Engineer: The target is a RelE/StbE family addiction module toxin from Paraburkholderia: MKVEWSPLALADREAIFDFSETRSPRVAIVRDEYISATVRRLRLFPEIGRHGRVAGTRELVVRGAPFIVAYRLEDQTITVLRVLHCSRRWPGAID

The binder is an antibody Fv, numbered sequentially along each chain: VH: QITLKESGPTLVKPTQTLTLTCTFSGFSLSTDGVAISWIRQPPGKALEWLALIYGDGFKANNPSLKSRLTVTKDTSKNQVVLTMTNMDPVDTATYYCARSYFIAGFDYWGQGTLVTVSS VL: DIQMTQSPSSLSTSVGDRVTITCRASQGIVISVAWYQQKPGKAPKLLIYEADILQSGVASRFSGSGSGTDFTFTISSLQPEDVATYFCQQLLESPLTFGQGTKLEIK

Backbone model:
């Protein structure tokens, strides 16, 4: 599977890093590594995420951090759509 | 009860094609998040992952063997088939099929079948 | 390819002892590791996945820890039925790869 990151997902990842870094640079690095590894596993395990709230998407919890990866699986490509905090309201743009 | 069982020839000659069938019960390959992998273990050696397949047809082969391996499925029969071309004595191993279900890990395995490649 | 190197290759210890087996990945795999038990003539059995999550139905004396490249598998108090070979496996990327195994025996 090929993995692509949407502009919104990259912005989400950067925002998470920046916020976490204000509290601890080590926490920021660890959380980003967990997000990255969660997405990398999708290359062999594209169906590990359950069907998401938005039709045509899947969701996978980032273990060890309070985030969810929302992605689309289409043909040979995984598109990471968003990286969202578990407690945040879902963005209307995905609706 | 979840079970998997490997079947096929136990003796093949060098250059022949090996075909193994994994027959499973207690779950369906059409179930979301289910994959079947083939793994082999030469006598006294480490396990080697060969291939995986999902019910929607996504599949991947070990790059070192990809030209020799074909994995196919028959969802209605609860079967996955491994075909491996140009067998050689170094391919002598116990061949397993195993399931993964929403986790990165193989939670159920078949009993394995020893395939000996010899003249 | 990501190589998984186990240590030790064999271990002999007494019932009731704490057993520690380590696995080193040649590259960072964060927590993408599983541990298996294999008894002679049998298929592997999944014990631990994602470095430290105990598989359902597995005894609580088994545990795992680690992240990055260094991972540890522990049996808190060795039982006679734990005589087996133990393997780590990385599940981050293709090809999925296994450690060479650690043979555990009782003195």
């Amino acid at each position: 599977m090929k993995v692509e990151w949407s502009p919104l997902a990259l912005a989400d990842r950067e925002a998470i890093f920046d916020f976490s870094e204000t509290r601890s640079p080590r926490v920021a690095i660890v959380r980003d590594e967990y997000i990255s590894a969660t997405v990398r596993r999708l290359r062999l395990f594209p169906e590990i995420g359950r069907h998401g709230r938005v039709a045509g998407t899947r969701e996978l919890v980032v273990r060890g951090a309070p985030f969810i990866v929302a992605y689309r699986l289409e043909d040979q490509t995984i598109t990471v759509l968003r990286v969202l905090h578990c407690s945040r309201r879902w963005p209307g743009a995905i609706d | 009860q979840i079970t998997l069982k490997e079947s096929g020839p136990t003796l093949v000659k060098p250059t022949q094609t090996l075909t193994l069938t994994c027959t499973f019960s207690g779950f369906s390959l059409s179930t979301d998040g289910v994959a079947i992998s083939w793994i082999r273990q030469p006598p006294g050696k480490a396990l080697e992952w060969l291939a995986l397949i999902y019910g929607d047809g996504f599949k991947a082969n070990n790059p070192s063997l990809k030209s020799r391996l074909t994995v196919t499925k028959d969802t209605s029969k609860n079967q996955v088939v491994l075909t491996m071309t140009n067998m050689d004595p170094v391919d002598t191993a116990t061949y397993y099929c195993a399931r993964s279900y929403f986790i990165a890990g193989f939670d159920y395995w078949g009993q394995g079948t020893l395939v000996t490649v010899s003249s | 390819d990501i190589q998984m190197t186990q240590s030790p290759s064999s271990l002999s210890t007494s019932v009731g002892d704490r057993v520690t087996i380590t696995c080193r990945a040649s590259q960072g795999i964060v927590i993408s590791v599983a541990w298996y038990q294999q008894k002679p003539g049998k298929a592997p059995k999944l014990l631990i996945y994602e470095a430290d999550i105990l598989q359902s139905g597995v005894a609580s004396r088994f545990s795992g820890s680690g992240s990055g490249t260094d991972f540890t598998f522990t049996i808190s108090s060795l039982q006679p039925e734990d005589v087996a070979t133990y393997f780590c496996q990385q599940l981050l990327e293709s090809p999925l790869t296994f450690g060479q195994g650690t043979k555990l025996e009782i003195k």

How does it sit?

Analyst: However plausible they seem, all the structures and binding effects here are computed, not measured. Both antibody chains gather around the target's hydrophobic L44 and F45. The heavy chain follows the adjoining target loop from P46 to H51, while the light chain lies against a helix and pairs acidic side chains with target R40, R41 and R63.

Engineer: Would you expect E to T at light-chain position 50 to help engagement?

Analyst: No, it should hinder it severely. This CDR-L2 glutamate forms salt bridges with target R41 and R63, plus a backbone hydrogen bond to R63. The variant has no reliable placement, probably because threonine lacks both the charge and the reach. E50 stays.

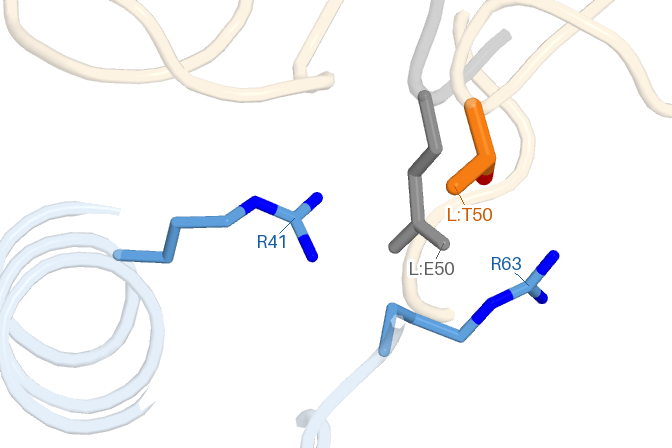
Light-chain E to T at position 50 is shown with target R41 and R63, with the old side chain gray, the new one orange and target residues blue. Dashes in these pictures mark polar contacts in a single prediction; the discussion ignores those that don't recur across predictions.

Engineer: Verdict on I to L at light-chain position 31?

Analyst: Beneficial, by prediction. Both side chains rest against target R63 from CDR-L1, so the contacts don't explain the gain. L31 enters the parent sequence, the best so far and the basis for each comparison.

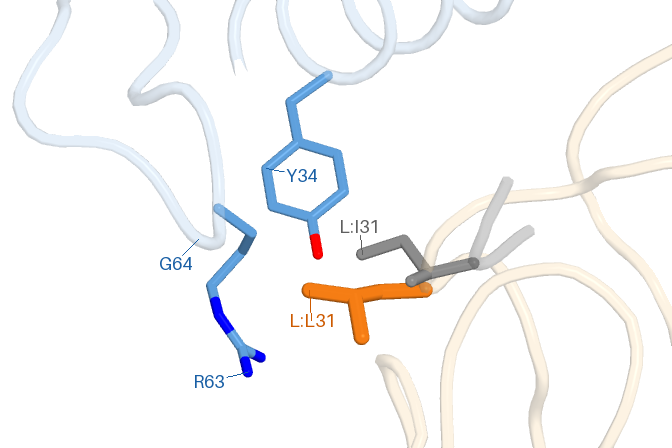
Light-chain I to L at position 31 is shown with target Y34, R63 and G64.

Engineer: What is the net effect of V to E at light-chain position 30?

Analyst: A large predicted loss in binding. This CDR-L1 valine lies against Y34 and A37 on the target helix, and glutamate leaves the binding arrangement uncertain. A charge may suit that nonpolar spot poorly, especially near target E33. The parent sequence stands.

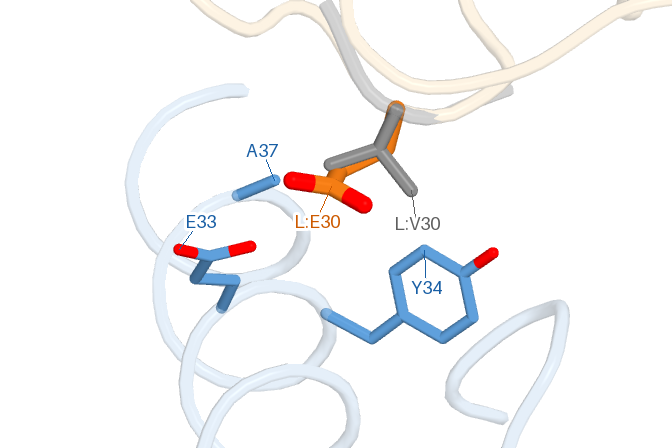
Light-chain V to E at position 30 is shown with target E33, Y34 and A37.

Engineer: Does L to Y at light-chain position 96 strengthen the hold?

Analyst: No, modelled binding gets far weaker. This CDR-L3 leucine meets target L44 and F45 at the heart of the interface. No convincing complex emerges with tyrosine, whose ring may be too bulky there. Leucine remains.

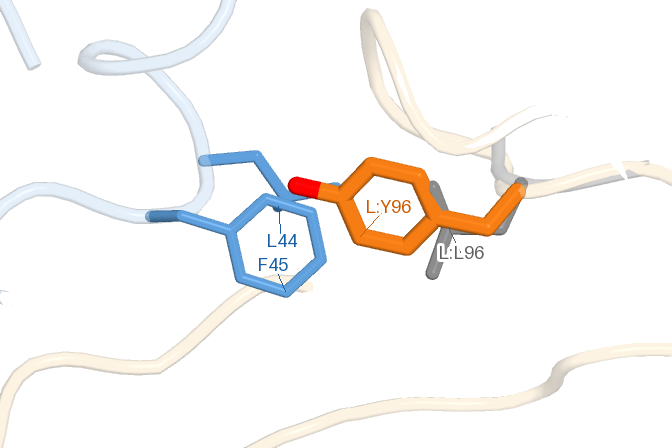
Light-chain L to Y at position 96 is overlaid on the parent's pose beside target L44 and F45.

Engineer: Is binding gained or reduced with L to D at heavy-chain position 52 plus L to Q at light-chain position 96?

Analyst: Sharply reduced in the prediction, with no dependable structure. Heavy-chain L52, in CDR-H2, touches target L44, and light-chain L96 touches both L44 and F45. Polar replacements plausibly spoil that hydrophobic cover, though neither can be blamed alone. Both are dropped.

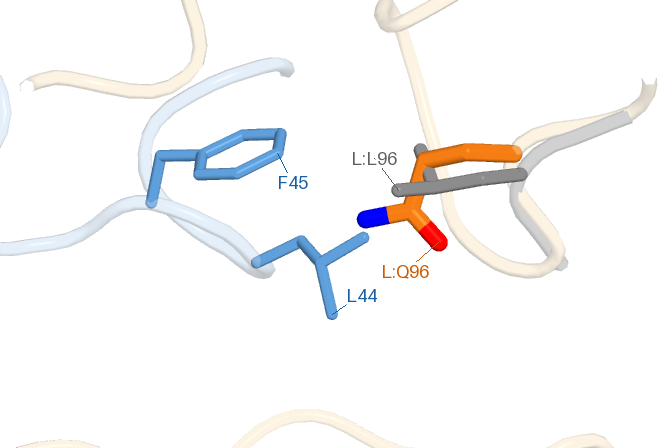
Light-chain L to Q at position 96 is overlaid on the parent's pose beside target L44 and F45.

Engineer: Is weaker binding predicted with D to N at heavy-chain position 32?

Analyst: Yes, much weaker binding is predicted. This CDR-H1 aspartate hydrogen-bonds to target H51 and forms a salt bridge with R58, despite lying near the acidic E47. Asparagine is similar in size but neutral, and its complex is uncertain. The salt bridge seems to outweigh any repulsion, and D32 stays.

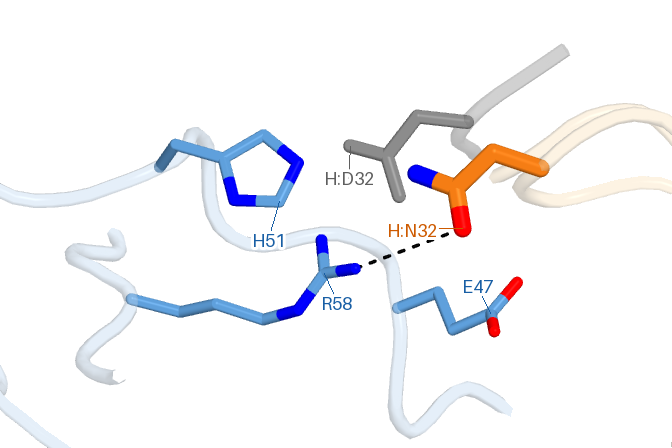
Heavy-chain D to N at position 32 is shown with target E47, H51 and R58.

Engineer: Would you expect L to G at light-chain position 91 to help?

Analyst: Yes, it should help. The CDR-L3 leucine contacts target F45, whereas glycine only grazes R41 and F45. However, heavy-chain A104 now settles against F45, suggesting that removing the side chain makes room for CDR-H3. G91 joins the parent sequence.

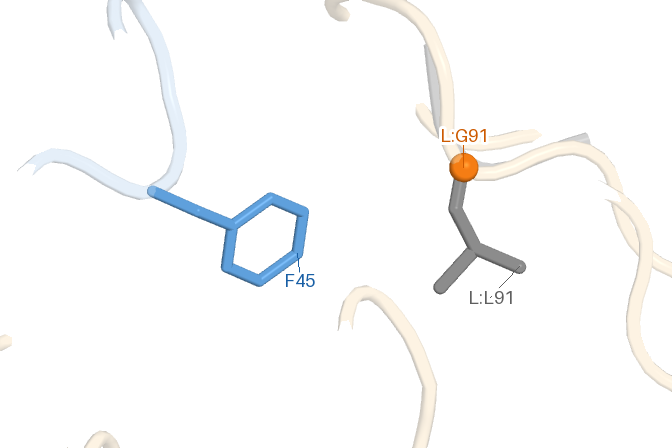
Light-chain L to G at position 91 is shown with target F45.

Engineer: Verdict on S to F at light-chain position 32?

Analyst: About neutral, as modelled. This CDR-L1 serine hardly reaches target R41, while phenylalanine leans on A37 and R41. Hydrogen bonds disappear elsewhere, between heavy-chain G33 and target E47 and between light-chain S67 and target Y34, perhaps cancelling the added packing. Serine is retained.

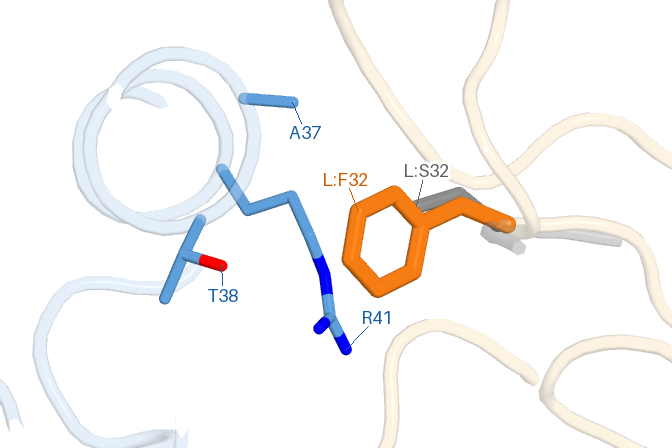
Light-chain S to F at position 32 is shown with target A37, T38 and R41.

Engineer: What is the net effect of Y to L at heavy-chain position 54?

Analyst: A steep loss in computed binding. The CDR-H2 tyrosine spreads across target F45, P46 and E47. The leucine variant cannot be placed with confidence, which suggests this surface needs the broad ring. Y54 stays.

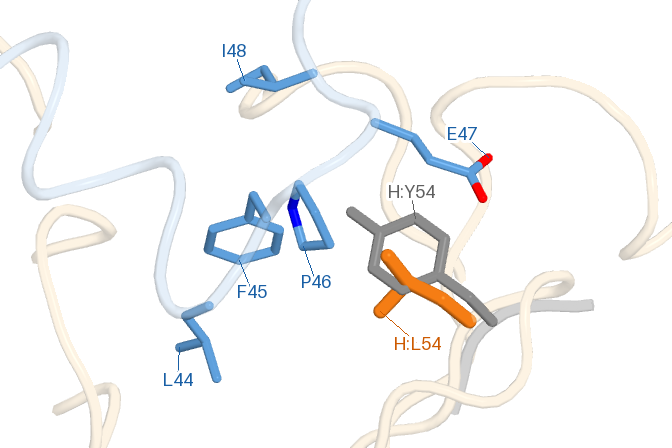
Heavy-chain Y to L at position 54 is overlaid on the parent's pose beside target L44 through I48.

Engineer: Does F to Y at heavy-chain position 102, with A to P at heavy-chain position 104, strengthen the hold?

Analyst: No, predicted binding stays roughly where it is. In CDR-H3, tyrosine keeps phenylalanine's contacts with target I48 and R50 and trades G49 for E47. Proline keeps alanine's contact with target F45 and adds R41 and I48. Light-chain S32 gains a hydrogen bond to target R41, while light-chain S67 loses its bond to Y34. The pair seems tolerated but is not adopted.

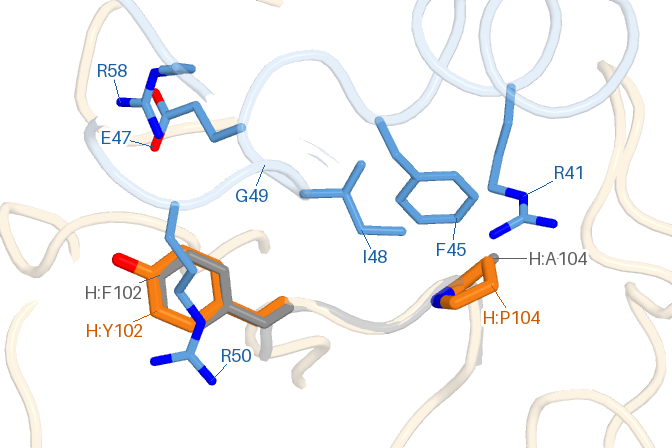
Heavy-chain F to Y at position 102 and A to P at position 104 are shown with target R41, F45, E47, I48 and R50.

Engineer: Is binding gained or reduced with F to G at heavy-chain position 102?

Analyst: Reduced, by prediction. The ring covers target I48, G49 and R50, but glycine merely brushes I48. Heavy-chain I103 picks up target R41 and I48, yet heavy-chain Y54 and A104 both lose F45. The ring may also help seat its neighbours, and it stays.

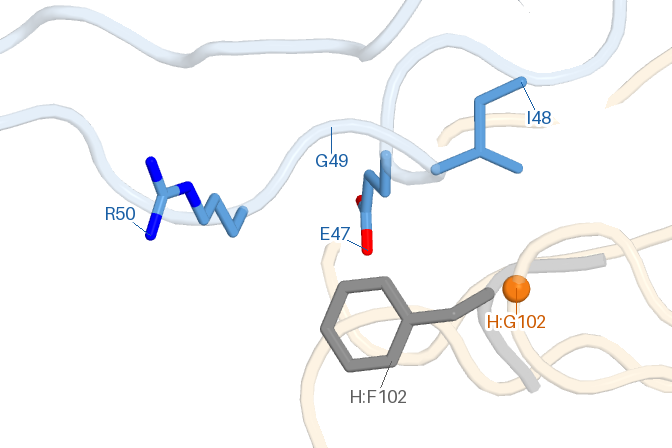
Heavy-chain F to G at position 102 is shown with target E47 through R50.

Engineer: Is weaker binding expected with F to Q at that same position?

Analyst: Yes, weaker binding is expected. Despite its length, glutamine also keeps only a faint contact with target I48, and heavy-chain L52 and Y54 lose F45. A flexible polar side chain apparently cannot replace the aromatic face. The parent sequence is unchanged.

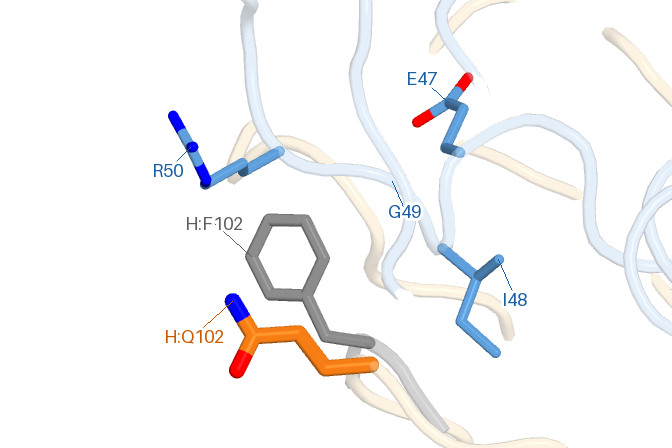
Heavy-chain F to Q at position 102 is shown with target E47 through R50.

Engineer: Would you expect D to S at heavy-chain position 56, plus V to A at light-chain position 30, to help?

Analyst: Yes, they should help. In CDR-H2, an aspartate near the like-charged target E47 gives way to a serine that hydrogen-bonds to it. Alanine keeps valine's contact with target Y34 but loses A37. Light-chain L31 now reaches target Y34 and light-chain S32 bonds to R41, though heavy-chain F58 loses L44. Relieved repulsion is a plausible contributor, but neither change is isolated. Both enter the parent sequence.

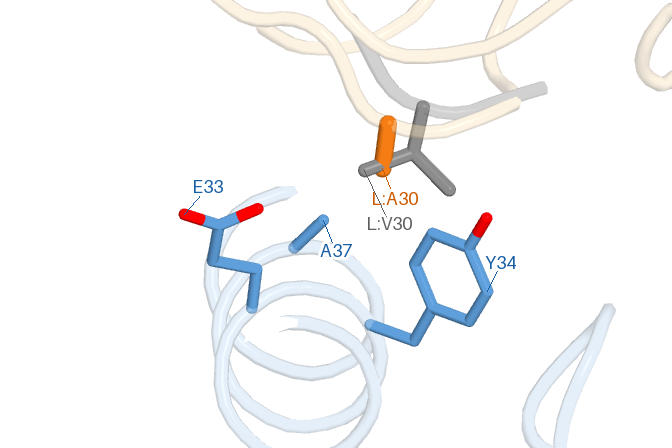
Light-chain V to A at position 30 is shown with target E33, Y34 and A37.

Engineer: Verdict on G to V at heavy-chain position 33 with L to V at heavy-chain position 52?

Analyst: Strongly detrimental, as computed. At position 33, in CDR-H1, glycine skims target E47, while valine presses on I48. At 52, the shorter valine gives up most of leucine's contact with target L44 and F45. Heavy-chain Y54 also loses target E47, and heavy-chain F102 loses R50. Crowding at one site, a gap at the other, or both could be responsible. Neither change is kept.

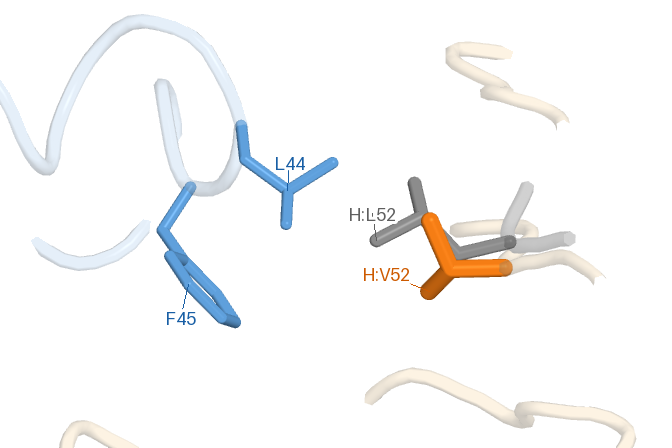
Heavy-chain L to V at position 52 is shown with target L44 and F45.

Engineer: What is the net effect of G to K at heavy-chain position 33?

Analyst: A large modelled loss. Lysine reaches target I48 and R50, but heavy-chain D32 loses its hydrogen bond to target H51, and heavy-chain Y54 slips off P46. Added bulk probably displaces these neighbours, so glycine stays.

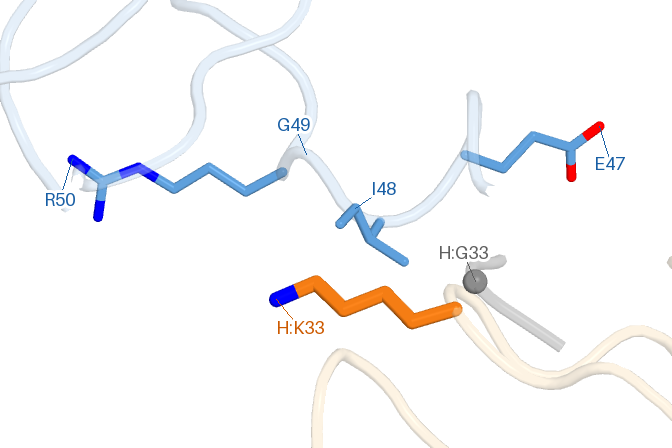
Heavy-chain G to K at position 33 is shown with target E47 through R50.

Engineer: Is weaker binding predicted with D to Q at heavy-chain position 32 plus Y to K at heavy-chain position 54?

Analyst: Yes, far weaker binding is predicted, with no trustworthy placement. The pair removes both the charge that meets target R58 and the ring over F45, P46 and E47. Either loss could matter, given the earlier variants, and both changes are discarded.

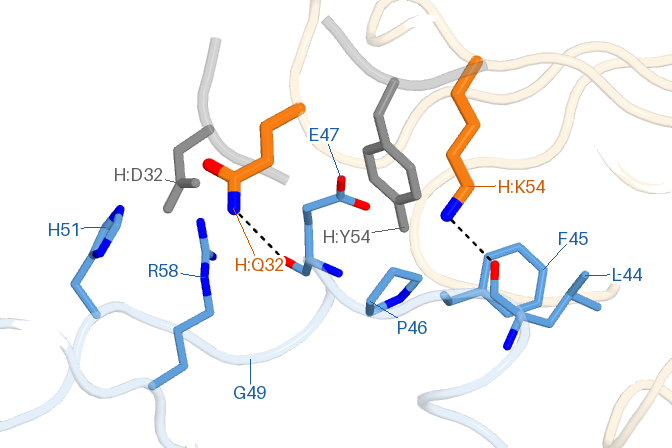
Heavy-chain D to Q at position 32 and Y to K at position 54 are shown with target F45, P46, E47, H51 and R58.

Engineer: Which design ranks best overall?

Analyst: The one carrying heavy-chain S56 and light-chain A30, L31 and G91. Its interface is modelled with confidence, and it is predicted to bind far better than the start: VH: QITLKESGPTLVKPTQTLTLTCTFSGFSLSTDGVAISWIRQPPGKALEWLALIYGSGFKANNPSLKSRLTVTKDTSKNQVVLTMTNMDPVDTATYYCARSYFIAGFDYWGQGTLVTVSS VL: DIQMTQSPSSLSTSVGDRVTITCRASQGIALSVAWYQQKPGKAPKLLIYEADILQSGVASRFSGSGSGTDFTFTISSLQPEDVATYFCQQGLESPLTFGQGTKLEIK

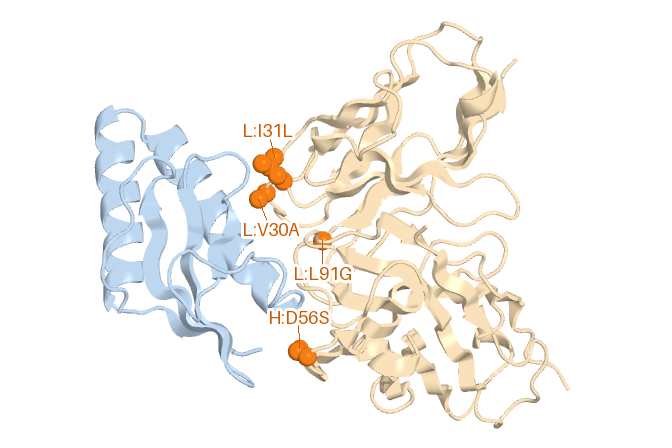
The whole final complex is shown with the target pale blue, the binder pale orange and side chains that differ from the start as orange spheres.

Engineer: What does this target want from a binder?

Analyst: The predictions favor hydrophobic cover for target L44 and F45, with leucines at heavy-chain 52 and light-chain 96, and aromatic rings at heavy-chain 54 and 102 along the adjoining loop. They favor acids facing the target's arginines, particularly heavy-chain D32 and light-chain E50. Glycine suits heavy-chain 33 and light-chain 91, and serine at heavy-chain 56 with alanine at light-chain 30 is favored as a pair. They argue against neutralizing those key acids, placing glutamate near target E33, making the hydrophobic centre polar, or adding bulk at heavy-chain 33 or light-chain 96.